Side-chain edits in a minibinder against a YCII-related domain protein

Target, a YCII-related domain-containing protein from Actinomycetota: MPKYMLTYHGEAGPMPSEPAEIEAVMAEWGAWYGTMGDNLVDGGAPFGAHAAVGPDGSSVASPAALSGYTVINANDLDAAVSVAKGCPVLANGHTVQVSEAIDMG

Starting minibinder, 93 residues: SSEKIEEAFKKLEEFLRKSGPKVYFFYFKFFRYYFQAISLEKDPEEARKRKEELVEIFLRVFKRFKKEFGGEDEKDIDEEELKRLLQEIIDAQ

Structure prediction before any mutation:
């Protein structure tokens, strides 16, 4: 079954500090993960610090504002997109990019 | 100490890996993430209070997921051991 990387694009918001907000976030992500079952490869993480390296090895500005990732298995791109439509980051105005990781053997 | 906290998290991680669905393990990552953020609080008493609150949140949401996604694994999960492991993390500070 093909592997897809979901990358999240958008400004990192403040981490929620209110107990009710934390509970809602944990419940939303847990529910989304639960619907995937064995197709969840890596639940992912929010990204912290960024750095980028140009073709000559020098430090350059990061080309994209990535805020996190998740890795899943899906039968095809359309199935992976259907999973991505349930991602909690969408409610925060973030975009989920879905990329096939081609199986190299 | 940070060594004791890391050991306590490893014990909880191992317990969750044995408990069934992958959702338990990835759900645990949110607990660890918020626990680390709360540990940056300047006031140790406020940090401890918020960590105890986080444990209550974790248990409440975990029970929901166990019912919804646990299936037959629900019968094998030792909730008292889970509570003990979470308390060990709080006490390791």

The site on the target comprises a loop around Met15, a helical stretch from Pro19 to Thr35, and a further loop running to Pro46. Much of it is nonpolar, with acidic side chains at Glu23 and Asp42. The binder meets it with its second and third helices. All structures here are modelled, and every effect on binding is a computational judgement of the modelled interface, not a measurement. Each variant is compared with the baseline, the best design up to that point.

Variant 1. Phe65Met is predicted to boost binding. In the binder's third helix, Phe65 lies against target Ala27, Gly30 and Ala31, whereas methionine touches only Gly30. Binder Phe30 also loses target Val25. The contacts do not explain the gain, though a flexible chain may fit this flat helical surface more easily than a ring. The variant becomes the baseline.

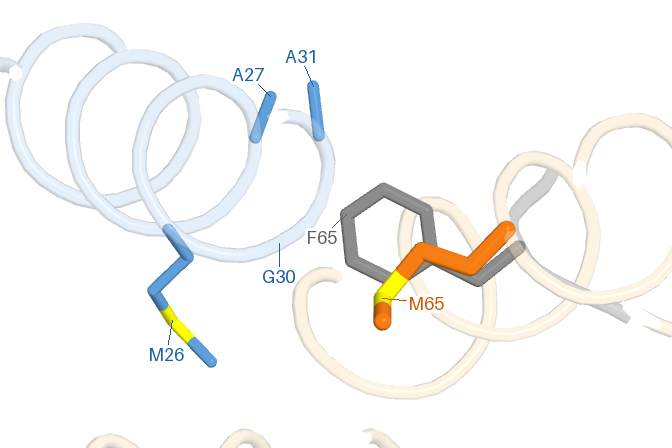
Phe65Met beside target Met26, Ala27, Gly30 and Ala31, with the old side chain gray, the new one orange and target residues blue. The close-ups each come from a single predicted structure, whose polar contacts are dashed; the text counts only contacts that most of the models share.

Variant 2. Tyr33Leu gives a predicted loss. The tyrosine, in the binder's second helix, spans target Met15 and Pro46, while leucine reaches only Met15. Losing the proline contact probably costs more than is recovered by a new salt bridge from binder Lys29 to target Asp42. Tyr33 stays.

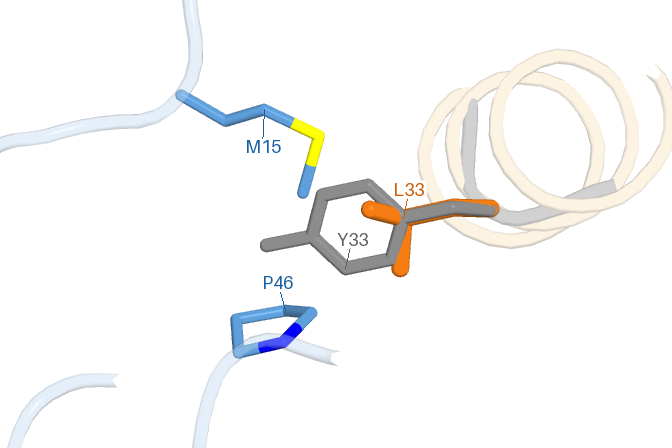
Tyr33Leu with target Met15 and Pro46.

Variant 3. With Ile57Val, predicted affinity decreases sharply. Both side chains touch target Pro19, Ile22 and Glu23 from the third helix, and the binder even adds contacts with target Gly30 and Asp42 elsewhere. The contacts therefore do not account for the drop, although valine, one carbon smaller, may fill the space less snugly. The baseline is unchanged.

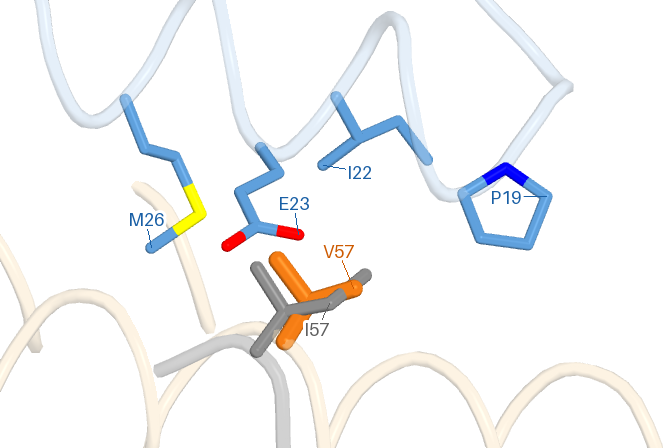
Ile57Val with target Pro19, Ile22, Glu23 and Met26.

Variant 4. Phe30Met + Tyr34Phe leaves predicted affinity about the same. In the second helix, Met30 keeps target Met26 and Trp29 but exchanges target Tyr33 for Val25. Phe34 retains the tyrosine's contacts with target Met15, Pro16, Ile22 and Met26 and adds Val25, while binder Phe58 loses Met26. These nonpolar trades may simply balance, and neither edit is adopted.

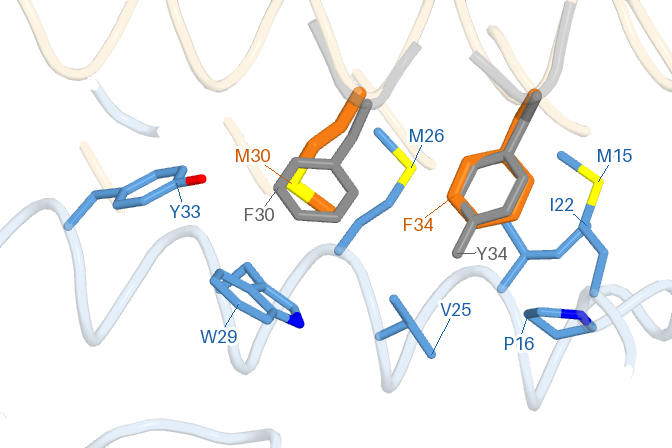
Tyr34Phe and Phe30Met with target Met15, Pro16, Ile22, Val25, Met26, Trp29 and Tyr33.

Variant 5. Phe69Leu is expected to be a weaker binder. The ring, late in the third helix, covers target Ala31, Gly34 and Thr35, but leucine meets only Gly34. This shallow patch seems to favor a broad side chain, and Phe69 is retained.

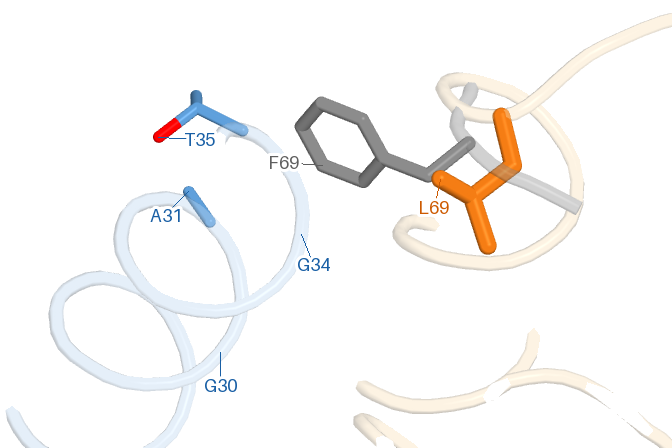
Phe69Leu with target Gly30, Ala31, Gly34 and Thr35.

Variant 6. For Phe26Glu + Tyr34Phe + Asp73Lys, predicted affinity increases. Glu26, in the second helix, keeps the ring's contacts with target Tyr33, Leu40, Asp42 and Gly43, gives up Val41, and forms a hydrogen bond to the Gly43 backbone. It sits close to the like charge of Asp42, but binder Lys29 now pairs with that aspartate and may ease the repulsion. Binder Lys22 also touches target Val41 and hydrogen-bonds to its backbone. Phe34 again adds target Val25, and position 73, in the fourth helix, has no steady contact before or after. The polar network is a plausible source of the gain, but no edit is isolated. All three enter the baseline.

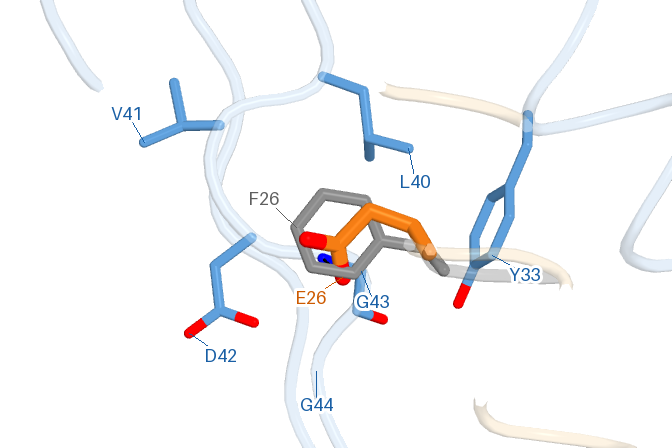
Phe26Glu with target Tyr33, Leu40, Val41, Asp42, Gly43 and Gly44.

Variant 7. Phe31Leu + Ile57Met + Arg64His is predicted to diminish binding. Met57 has the same partners as isoleucine, target Pro19, Ile22 and Glu23. Positions 31 and 64 lose their faint contacts with target Met26 and Ala27, respectively, and binder Phe34 slips off Val25. Slightly looser packing in several places could be responsible. The edits are dropped.

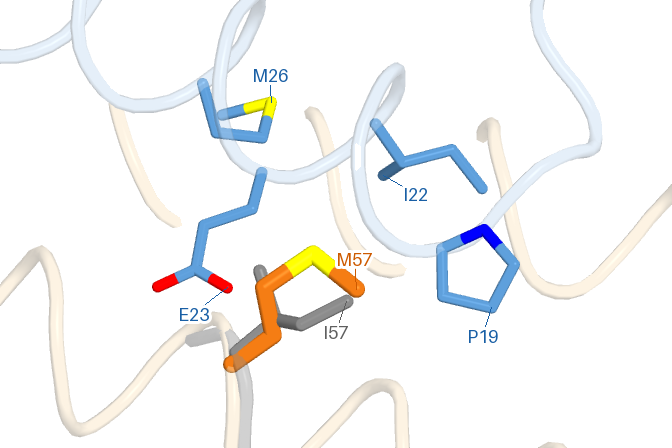
Ile57Met with target Pro19, Ile22, Glu23 and Met26.

Variant 8. Tyr27Phe + Met65Asn produces no clear change in predicted binding. Either ring at position 27, in the second helix, rests against target Met26 and Gly30, so the hydroxyl appears dispensable. Asn65 only grazes target Ala27, Gly30 and Ala31, while binder Phe69 shifts from Ala31 and Thr35 to Gly30. The baseline stands.

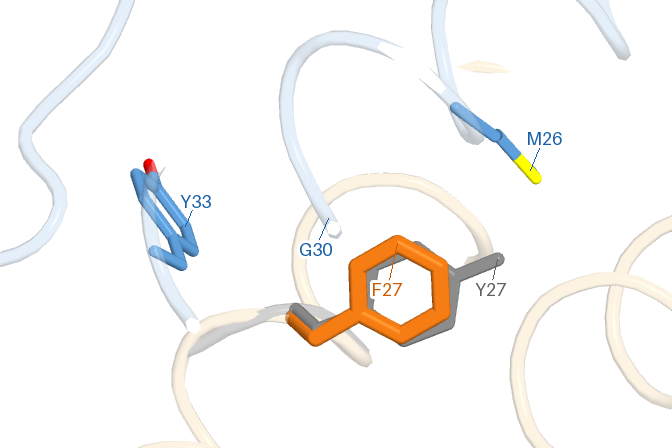
Tyr27Phe with target Met26, Gly30 and Tyr33.

Variant 9. Val23Ala + Tyr27Lys + Arg60Tyr brings a large predicted loss. Ala23 still touches target Tyr33, but Lys27 leaves target Met26 and only brushes Gly30. Tyr60, in the third helix, lies against target Glu23 without the salt bridge that arginine makes. Reduced nonpolar cover and the missing charge pair are both likely contributors, and the variant is discarded.

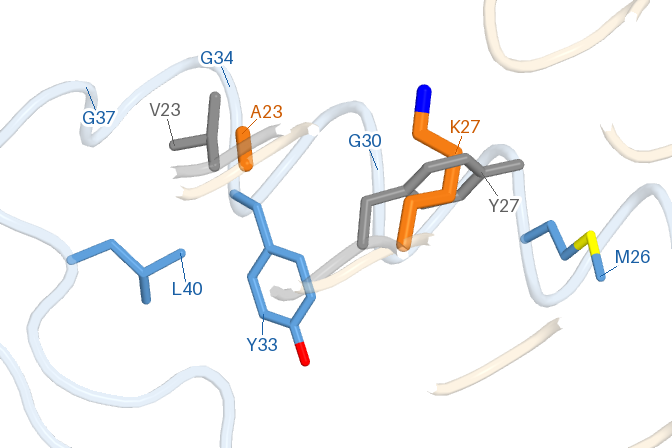
Val23Ala and Tyr27Lys with target Met26, Gly30, Tyr33, Gly34, Gly37 and Leu40.

Variant 10. Glu26Gly + Ile57Phe is expected to be a much weaker binder. The complex cannot be modelled with confidence, so its contacts are unknown. Glycine removes the side chain that bonds to target Gly43 and may destabilize the binder's helix, while phenylalanine may be too bulky beside target Pro19, Ile22 and Glu23. Neither edit is kept.

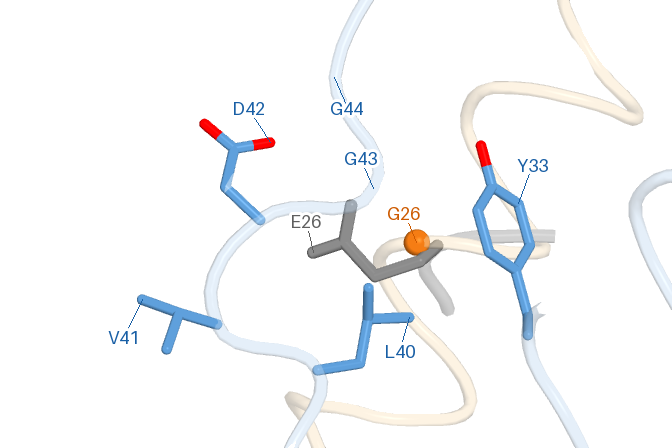
Glu26Gly with target Tyr33, Leu40, Val41, Asp42, Gly43 and Gly44.

Variant 11. Predicted affinity is far lower with Tyr27Arg + Ile57Tyr. Tyr57 hydrogen-bonds to the backbone of target Glu23 and reaches Met26, but abandons Pro19 and Ile22. Arg27 keeps only target Gly30, and binder Phe58 and Val61 also lose Met26. New hydrogen bonds, including one from binder Lys29 to the target Gly44 backbone, apparently cannot replace this nonpolar packing. The baseline holds.

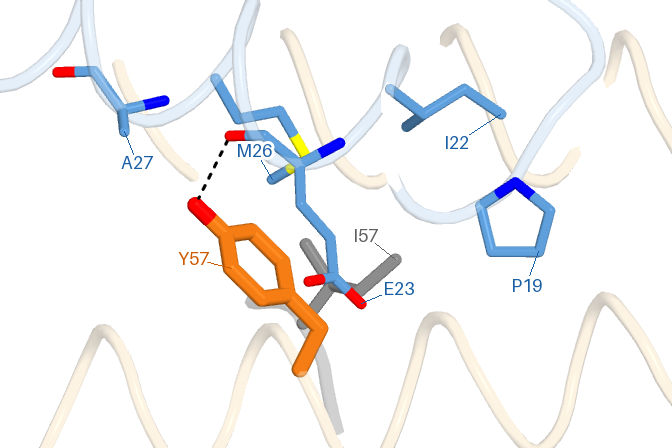
Ile57Tyr with target Pro19, Ile22, Glu23, Met26 and Ala27.

Variant 12. Ile57Val, applied to the current baseline, is predicted to diminish binding. Here valine keeps target Ile22 and Glu23 but falls short of Pro19. Together with variant 3, this suggests that isoleucine's extra carbon improves the fit, whether or not a contact visibly disappears without it. Ile57 stays.

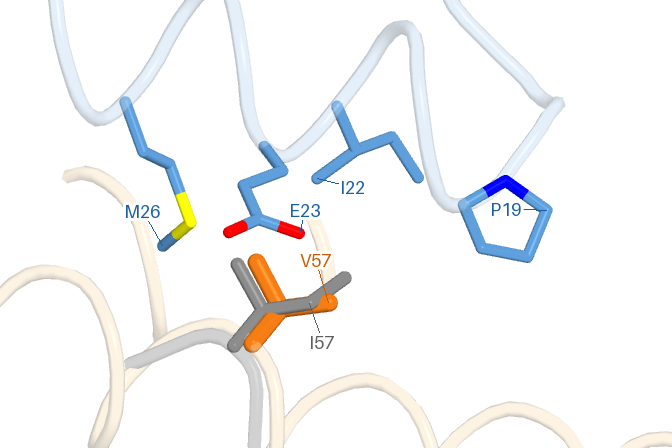
Ile57Val with target Pro19, Ile22, Glu23 and Met26.

Variant 13. With Tyr27Phe + Phe34Leu, predicted affinity decreases. Position 27 keeps its partners, but Leu34 holds only target Met15 and Met26, releasing Pro16, Ile22 and Val25. Binder Phe30 loses target Tyr33, and binder Arg50 loses its hydrogen bond to the target Ser17 backbone. Since Tyr27Phe appears in the neutral variant 8, the smaller residue at 34 is the likelier cause. Both edits are set aside.

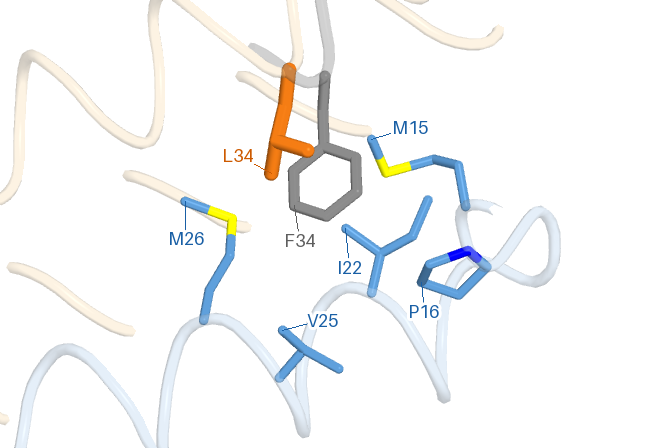
Phe34Leu with target Met15, Pro16, Ile22, Val25 and Met26.

Variant 14. Lys29Tyr causes a steep predicted loss. The lysine, in the second helix, forms a salt bridge with target Asp42, whereas tyrosine makes no steady contact. Binder Phe58 also loses target Met26. Removing the positive charge may additionally leave the repulsion between binder Glu26 and target Asp42 uncompensated. Lys29 is retained.

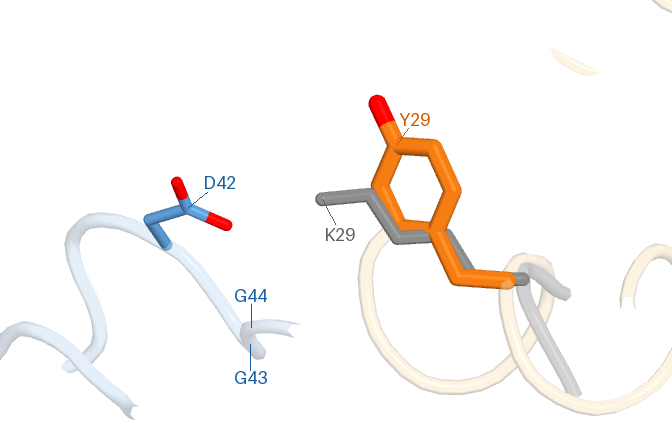
Lys29Tyr with target Asp42, Gly43 and Gly44.

Variant 15. Tyr27Leu + Tyr33Met is expected to be a stronger binder. Leu27 keeps target Met26 and gives up Gly30, which binder Val23 now touches. Met33 spans target Met15 and Pro46 as the tyrosine does, and as leucine fails to do in variant 2. Along the target loop, binder Lys22 moves its hydrogen bond from the Val41 backbone to that of Leu40, Lys29 adds one to the Gly44 backbone, and Glu26 no longer rests against Asp42. The slimmer side chains may let the second helix settle better, though their separate effects are unknown. This variant becomes the baseline.

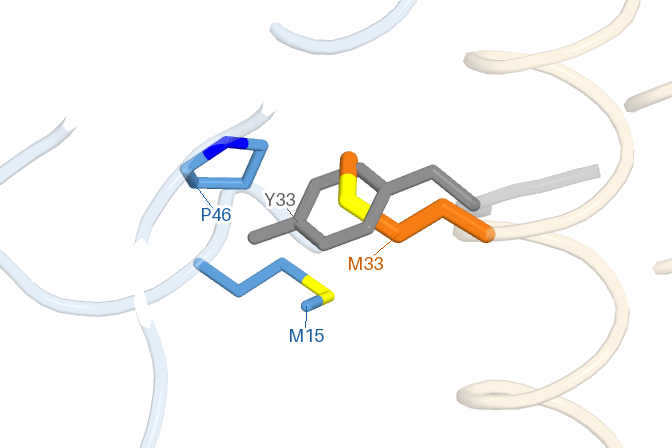
Tyr33Met with target Met15 and Pro46.

Variant 16. Ala37Ser has little effect on predicted affinity. Both small residues touch target Met15 from the second helix, and the hydroxyl gains no hydrogen bond to the target. Ala37 stays.

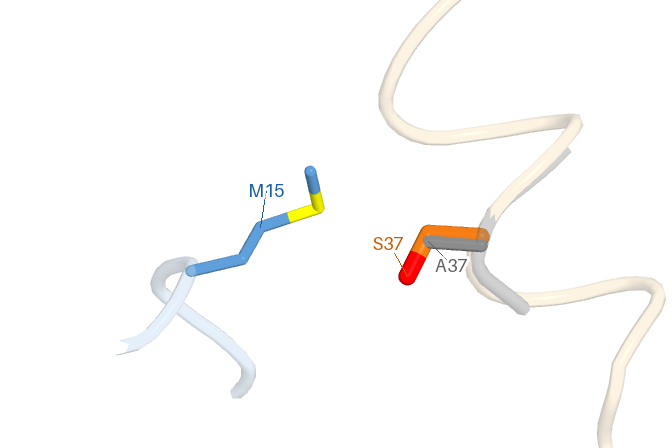
Ala37Ser with target Met15.

Variant 17. Predicted binding is essentially unchanged by Glu53Trp. Like glutamate, the tryptophan contacts only target Pro19 from the third helix, so its extra surface seems to go unused. The edit is not adopted.

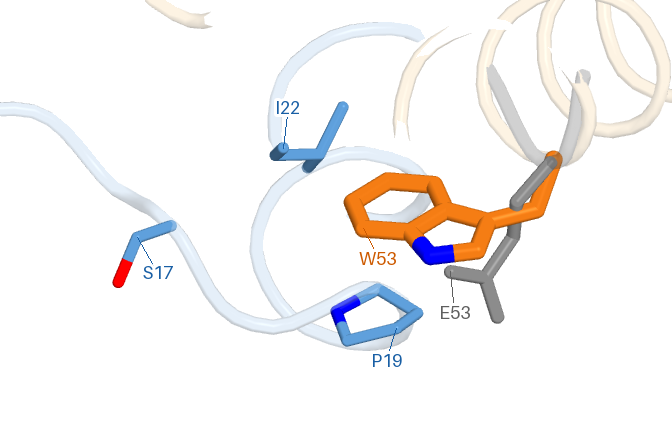
Glu53Trp with target Ser17, Pro19 and Ile22.

Variant 18. Lys22Ile + Lys29Asp + Arg60Glu is predicted to diminish binding greatly. Ile22 still touches target Leu40 but cannot hydrogen-bond to its backbone. Asp29 loses both the Asp42 salt bridge and the Gly44 hydrogen bond, and Glu60 makes only marginal contact with target Glu23. Binder Arg64 takes over the Glu23 bridge and Phe34 gains target Val25, but these apparently do not offset placing acids opposite acids. The baseline is kept.

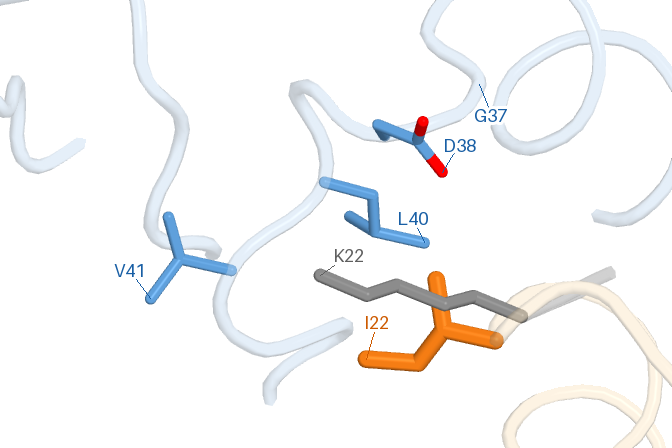
Lys22Ile with target Gly37, Asp38, Leu40 and Val41.

The best design overall is variant 15, which carries Phe26Glu + Tyr27Leu + Tyr33Met + Tyr34Phe + Phe65Met + Asp73Lys. Its interface is modelled with confidence, and its predicted affinity is far higher than that of the starting design.

Final sequence: SSEKIEEAFKKLEEFLRKSGPKVYFELFKFFRMFFQAISLEKDPEEARKRKEELVEIFLRVFKRMKKEFGGEKEKDIDEEELKRLLQEIIDAQ

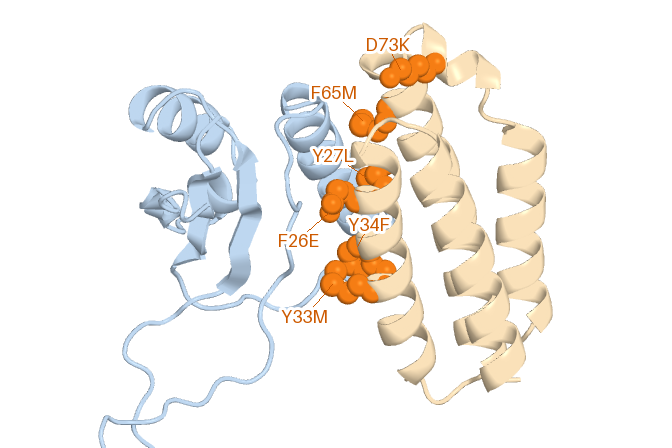
The final complex, with the target pale blue, the binder pale orange and the side chains that differ from the start shown as orange spheres.

For this target, the predictions favor a closely fitted nonpolar core. Binder Leu27, Phe30, Phe34, Phe58 and Val61 surround target Met26. Position 57 prefers isoleucine against target Pro19, Ile22 and Glu23: valine alone lowers predicted affinity, as does every combination containing methionine, phenylalanine or tyrosine there. Position 33 appears to need enough reach for both target Met15 and Pro46, which methionine and tyrosine provide. Rings suit positions 34 and 69, and methionine is preferred over phenylalanine at 65, while positions 37 and 53 tolerate the substitutions tried.

Around that core, the predictions favor polar partners for the target's acids and exposed backbone. Binder Lys29 pairs with Asp42 and has the clearest individual support, Arg60 pairs with Glu23, and Lys22 and Glu26 hydrogen-bond to the loop at Leu40 and Gly43. The changes to avoid are leucine at 33 or 69 and removal of the positive charge at 29. On the weaker evidence of combined edits, the predictions also disfavor leucine at 34, glycine at 26, a charged residue at 27, and loss of Lys22 or Arg60.